# Mutating a minibinder against a Streptomyces SseB domain protein

The target is the SseB protein N-terminal domain-containing protein from Streptomyces.

Target sequence: MRREFTALLGEFRRTAVLLPLSDDGLPLAGDFGGVRWLYTFSDEAALARFAAARGAADQEWAYERVLGARLLDAVAPALRVPCGMAVDVASPGDELLLPPISGVVPDAVAVDAGAYGEGNEQ

Starting binder sequence: PSEEELTTFIVTKPDGTEVELTAKGFREYVEELVKKGDKDKLILRVILPDGRIVKLIFVASLKVADIIFALVFNLLLN

This is the structural model for those sequences.
């Protein structure tokens, strides 16, 4: 079943997901467990479900469409904090969490590869 | 019963079998894998108290387990 890991990661990497932006133009994120989690959505319906669940259906969300591979390989490393992906939150049955671990993000920014583990200020 | 007691962790082993664990059992399972030095990527499904199922990719590490618990009990249960 290591193939399920490869399939899930590969599907995300090949998907141009929606990355909602906060009012300051930065990616919408939550910080939990010492990790910054970017909220990403497979399509506009998934984003709309998330907005409704958070009581924000009354406002239009700004977002960028970004390839999942770019988020993991370039965007997350640029944030200078451990960064994971929370995919399709509030879409039951489709929710996927990609923590910043070796094999998901570059080892240099993975929490289990030593760099962020050794440099964690907390 | 607490949210932790009502939360189920299902780990898909490399041979394809699934192990259903409590939060305590999952923590113990991760500790055993760490002791063995097992670095395989695994699929974790978490069944929340309200019946929602969330899928995660994880690796056996005490730090990763702590991250998963923080996320599950703070983000997903809101």
């Amino acid at each position: 079943m290591r193939r399920e890991f490869t399939a899930l990661l590969g599907e995300f990497r090949r998907t141009a997901v929606l990355l909602p932006l906060s009012d300051d133009g930065l990616p919408l994120a939550g910080d939990f467990g010492g990790v910054r989690w970017l909220y990403t959505f497979s399509d506009e319906a998934a984003l709309a479900r998330f907005a409704a669940a958070r009581g924000a259906a009354d406002q239009e969300w700004a977002y960028e469409r970004v390839l999942g591979a770019r988020l993991l390989d370039a965007v997350a490393p640029a944030l200078r904090v451990p960064c994971g992906m929370a995919v399709d939150v509030a879409s039951p049955g489709d929710e996927l969490l990609l923590p910043p671990i070796s094999g998901v993000v570059p080892d240099a920014v993975a929490v289990d590869a030593g760099a962020y583990g050794e440099g964690n200020e907390q | 019963p607490s949210e932790e007691e009502l939360t189920t962790f299902i780990v898909t082993k490399p041979d394809g079998t699934e192990v259903e664990l409590t939060a305590k059992g999952f923590r113990e399972y991760v500790e055993e894998l760490v002791k063995k030095g097992d670095k395989d990527k695994l699929i974790l499904r978490v069944i929340l108290p309200d019946g929602r199922i969330v899928k995660l990719i994880f690796v056996a590490s005490l730090k990763v387990a702590d991250i998963i618990f923080a996320l599950v009990f703070n983000l997903l249960l809101n």

All complexes here are modeled, and the binding outcomes drawn from them are predictions, not measurements.

## Trial 1: A70H

A70H scores about level with the starting design, which remains the running best. A70, in the binder's second helix, only grazes the target's loop residue G33. Histidine reaches far enough to rest against that glycine, but the closer contact brings no predicted benefit.

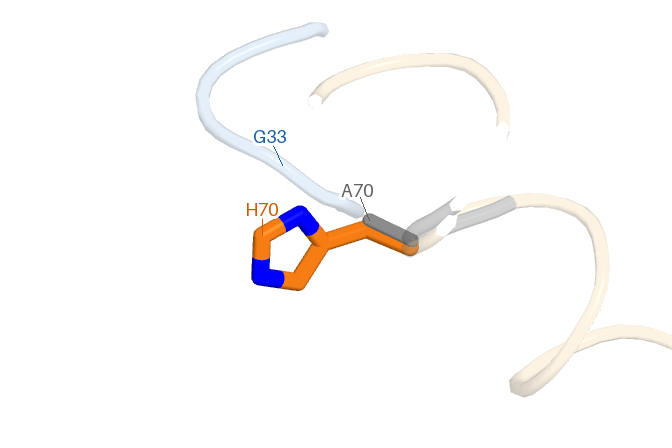
A70H beside target G33, with the old side chain in gray, the new one in orange and target residues in blue. The close-ups each come from a single predicted structure, whose polar contacts are dashed; some don't hold up in repeat predictions, and the text doesn't count them.

## Trial 2: K41D

With K41D, the design is far less likely to bind, by the model. From a binder loop, K41 lies against target F5 and I101 and hydrogen bonds to the backbone of S102. The variant cannot be placed reliably, so any explanation rests on those old contacts. Aspartate probably fails because it has neither lysine's long hydrocarbon stem nor its hydrogen-donating tip.

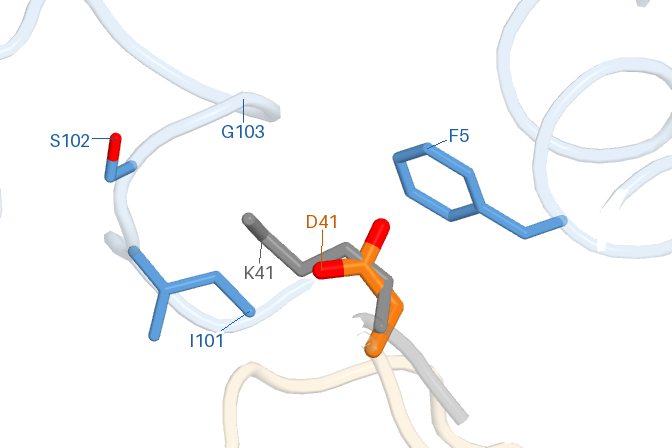
K41D laid onto the earlier design's pose, near target F5, I101, S102 and G103.

## Trial 3: N74M

N74M makes no appreciable difference to the prediction. N74, in the second helix, sits against target F32, and methionine does the same. A nonpolar side chain might seem a better partner for an aromatic ring, but this one finds no additional target residue.

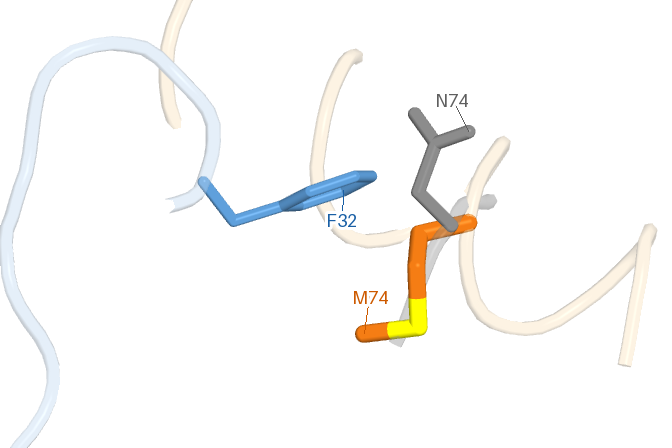
N74M next to target F32.

## Trial 4: A70S

The A70S variant roughly ties with the running best. Where alanine scarcely meets target G33, serine forms a hydrogen bond to its backbone. Polar groups must give up bonds to water to pair with each other, which may cancel the gain.

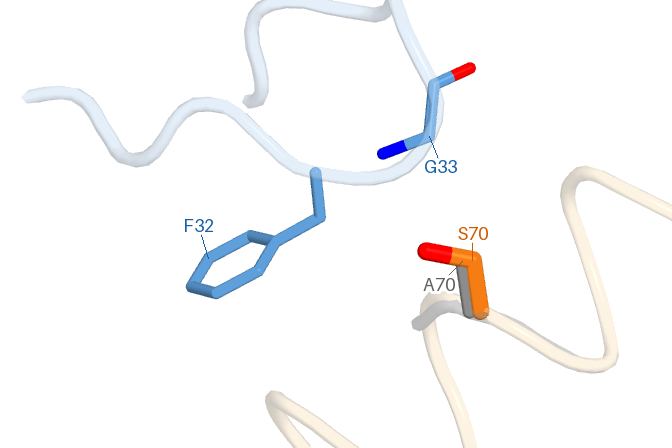
A70S with target F32 and G33.

## Trial 5: V59F

V59F scores far below the running best. The binder's loop residue V59 nestles against target I101 and D112, whereas the phenylalanine variant yields no trustworthy arrangement of the complex. A plausible reading is that a space suited to valine cannot take a large, rigid ring.

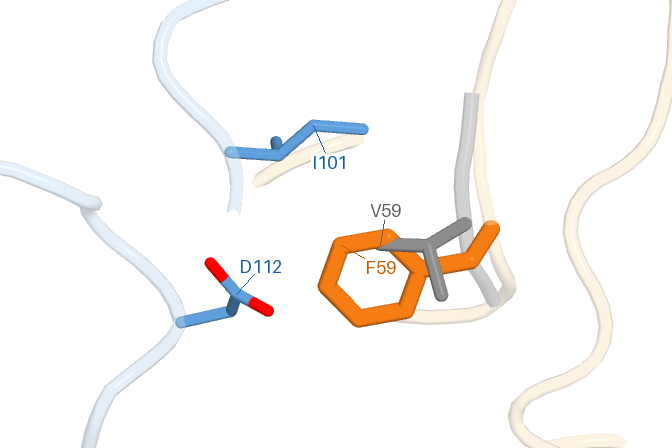
V59F with target I101 and D112.

## Trial 6: L71A

L71A scores above the starting design and becomes the running best. In the second helix, L71 touches target W37 and L97, while alanine keeps only W37.

Other contacts change too. Binder R52 gains a salt bridge to target E95, binder A70 meets target F32, and binder L75 meets target W37. Meanwhile, binder V54 and K55 lose their packing against target L97 and L96, respectively. Removing bulk may let the helix settle more comfortably, so a mutation has to be judged across the whole interface.

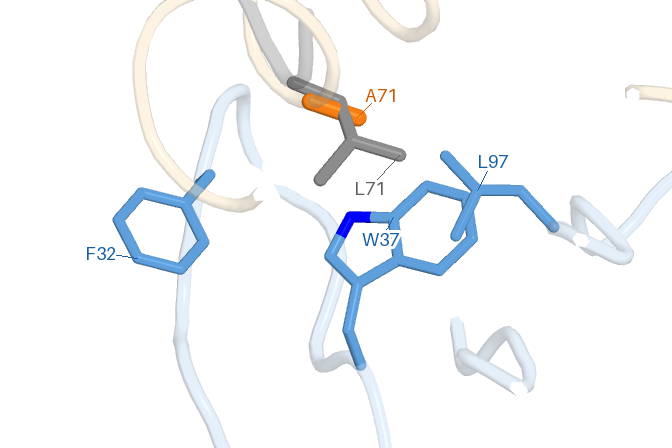
L71A among target F32, W37 and L97.

## Trial 7: L56I

Added to L71A, L56I makes the design more likely to bind, by the model, and is carried forward. Position 56 lies in the binder's fourth strand, and both side chains contact target L97, so the contacts alone do not explain the gain. Isoleucine branches close to the backbone and generally favors strands, so it may steady the segment that pairs with the target.

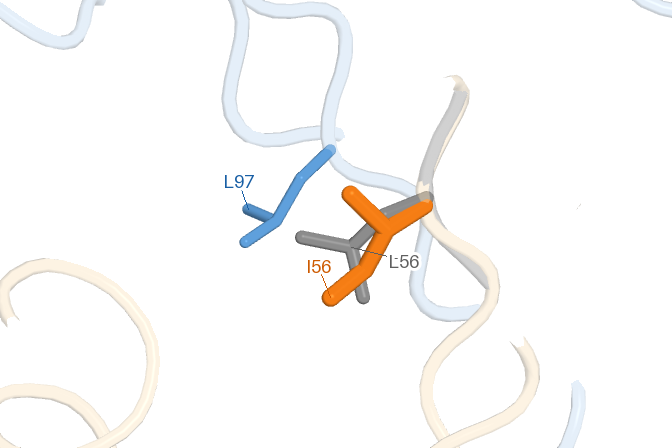
L56I against target L97.

## Trial 8: I43V

I43V scores on a par with the running best, which stays L56I/L71A. In the binder's third strand, I43 contacts E4, F5 and L8 on a target helix. Valine reaches the same residues, suggesting that isoleucine's extra carbon is dispensable here.

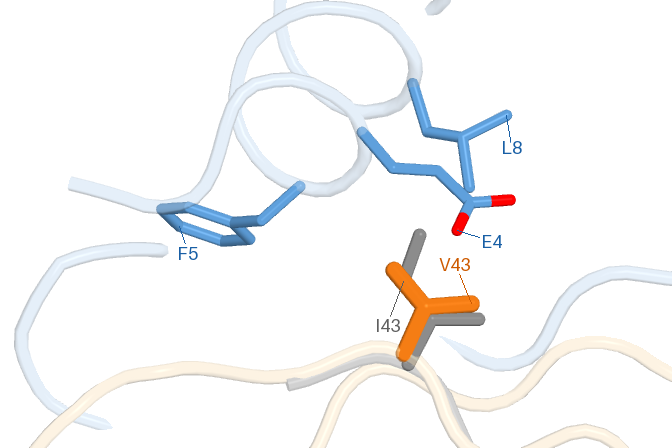
I43V facing target E4, F5 and L8.

## Trial 9: N74Y

With N74Y, predicted binding is essentially unchanged. Tyrosine takes over asparagine's contact with target F32 and adds no new partner. Since amide, thioether and aromatic side chains have now fared alike, binder position 74 appears tolerant.

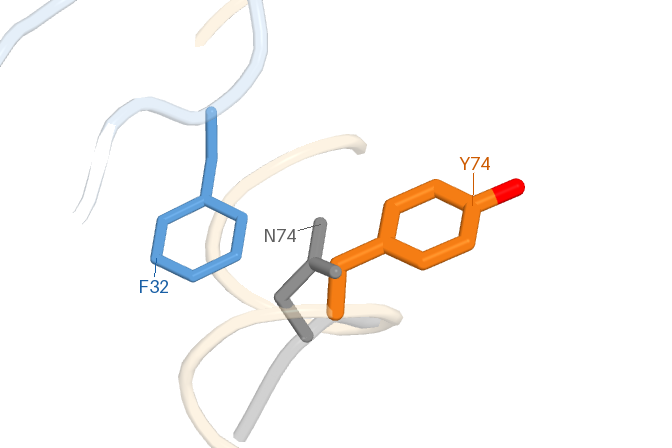
N74Y beside target F32.

## Trial 10: A71F

A71F scores below the running best, so alanine stays. Alanine touches only target W37, while phenylalanine also reaches F32, A86 and L97. Yet alanine has now outscored both leucine and phenylalanine at this position. The likely lesson is that bulk here hinders the fit of the helix, even when it makes more contacts.

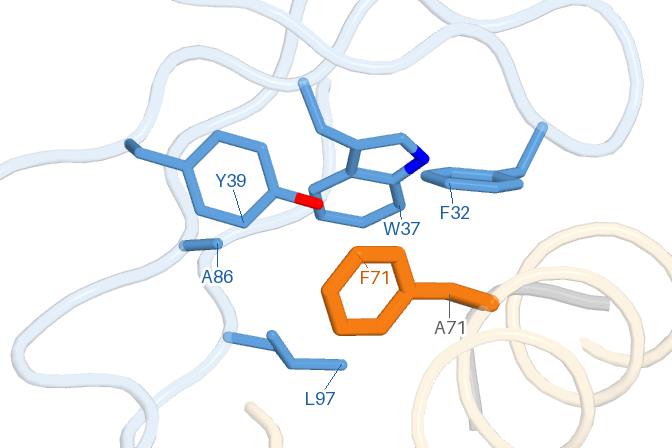
A71F among target F32, W37, Y39, A86 and L97.

## Trial 11: I57Q

The model rates I57Q far less likely to bind than the running best. I57, in the fourth strand, packs against target F5 and L98 while its backbone hydrogen bonds to that of L97. Glutamine retains only the F5 contact, and the binder moves on the target.

Binder K41 loses its hold on target F5, I101 and S102. New contacts from binder K63, V64 and I67 to target E118, D112 and W37, respectively, do not compensate. A polar amide probably suits this hydrophobic patch poorly enough to unseat the strand pairing.

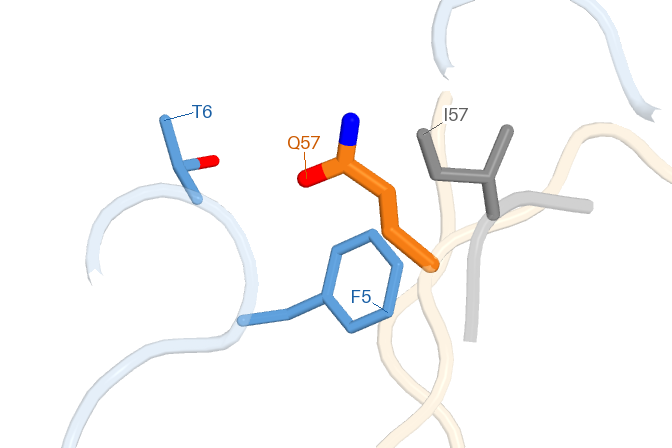
I57Q near target F5 and T6, with the old binder laid onto the new pose.

## Trial 12: A70Y

A70Y neither raises nor lowers the design's standing noticeably. In the running best, A70 already touches target F32, and tyrosine extends the contact to G33. Together with histidine and serine, this suggests that position 70 has room to spare but little to offer.

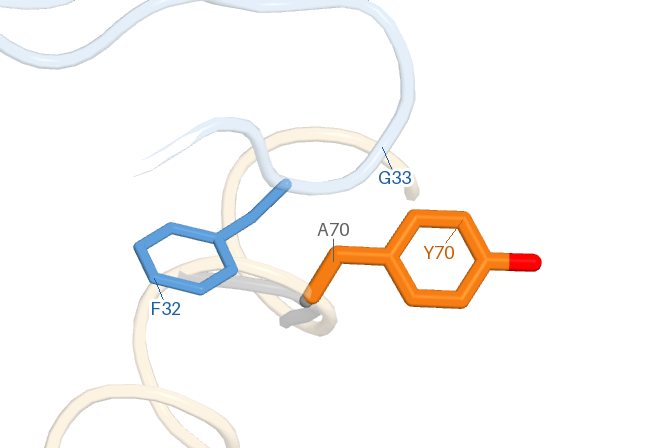
A70Y alongside target F32 and G33.

## Trial 13: K63I

K63I leaves the design about as likely to bind, by the model. K63, in the second helix, leans on target V111 and hydrogen bonds to the backbones of V111 and Y116. Isoleucine gives up those bonds and packs against V111 and N120. Either the exchange is even or the bonds contribute little.

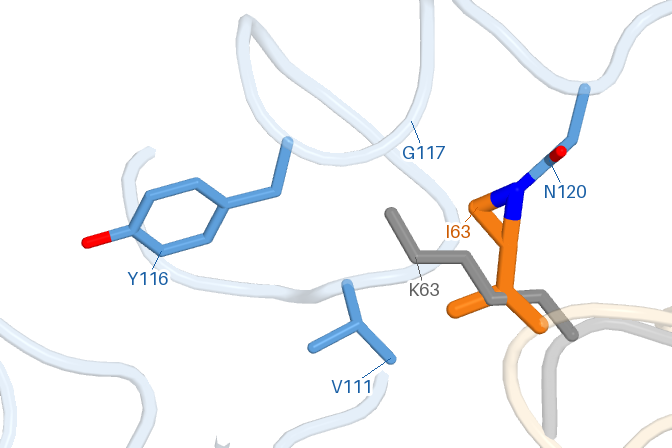
K63I with target V111, Y116, G117 and N120.

## Trial 14: N78W

N78W scores much the same as the running best. The binder's last residue, N78, just brushes target R54, whereas tryptophan lies against it. Aromatic rings often pair well with arginine, but a chain end may be too mobile to profit.

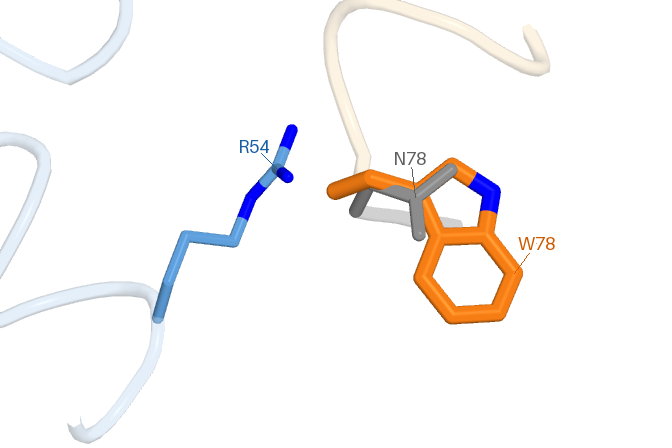
N78W next to target R54.

## Trial 15: V59I

The prediction for V59I is about even with the running best, and valine is retained. V59 at this stage contacts target I101, and isoleucine adds D112. Set beside V59F, the result suggests that this loop position accepts a little more bulk, but not an aromatic ring.

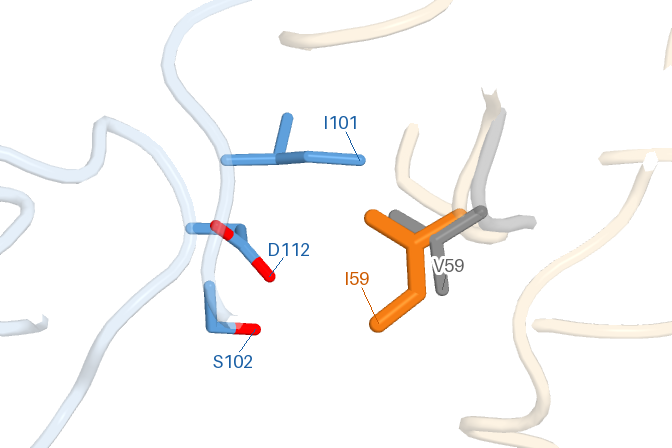
V59I near target I101, S102 and D112.

## Trial 16: L75G

L75G scores above the running best and is kept. In the loop after the second helix, L75 makes only glancing contact with target V89 and L97, and glycine is similarly marginal against F32, Y39 and R54.

The notable change is next door, where binder L76 now packs against target F32 and W37 and hydrogen bonds through its backbone to Y39. Glycine permits backbone angles that other residues resist, so it probably lets the loop turn and bring L76 onto this aromatic surface.

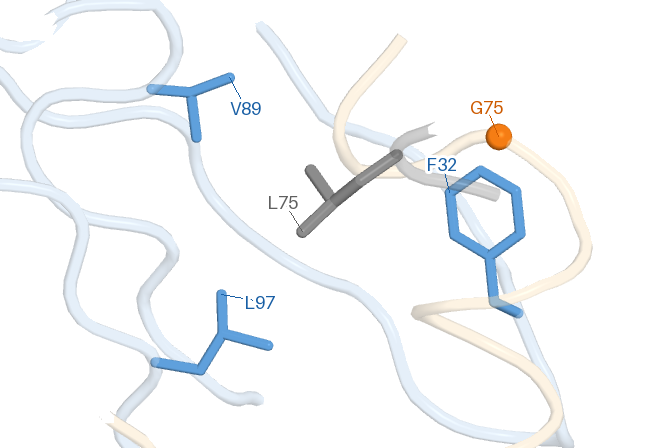
L75G with target F32, V89 and L97.

## The resulting design: L56I/L71A/L75G

The overall best design carries L56I/L71A/L75G. It scores far above the start, and its interface is modeled with confidence.

Final binder sequence: PSEEELTTFIVTKPDGTEVELTAKGFREYVEELVKKGDKDKLILRVILPDGRIVKIIFVASLKVADIIFAAVFNGLLN

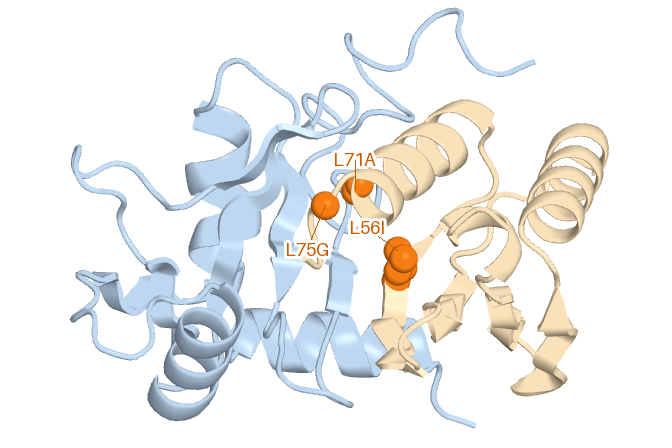
The whole final complex, with the target in pale blue, the binder in pale orange and the side chains that differ from the start as orange spheres.

## What this target wants from a binder

The predictions favor a binder strand that pairs with the target's backbone at E95 and L97, here through K55 and I57. In that strand, isoleucine is preferred to leucine at 56, and position 57 appears to need a hydrophobic side chain against target F5 and L98. Nearby, binder position 41 is best left as lysine, spanning target F5, I101 and S102, while valine or isoleucine suits binder positions 43 and 59. Salt bridges from binder R45 and K55 to target E4, and from binder R52 to target E95, appear in the final model, though no trial tests them directly.

Around the target's aromatic F32, W37 and Y39, the predictions favor making room. Alanine does best at binder position 71, and glycine at 75 seems to let L76 supply the hydrophobic packing. Binder positions 63, 70, 74 and 78 tolerate the substitutions tried without benefit. The changes to avoid, by the model, are aspartate at 41, polar glutamine at 57 and bulky phenylalanine at 59 or 71.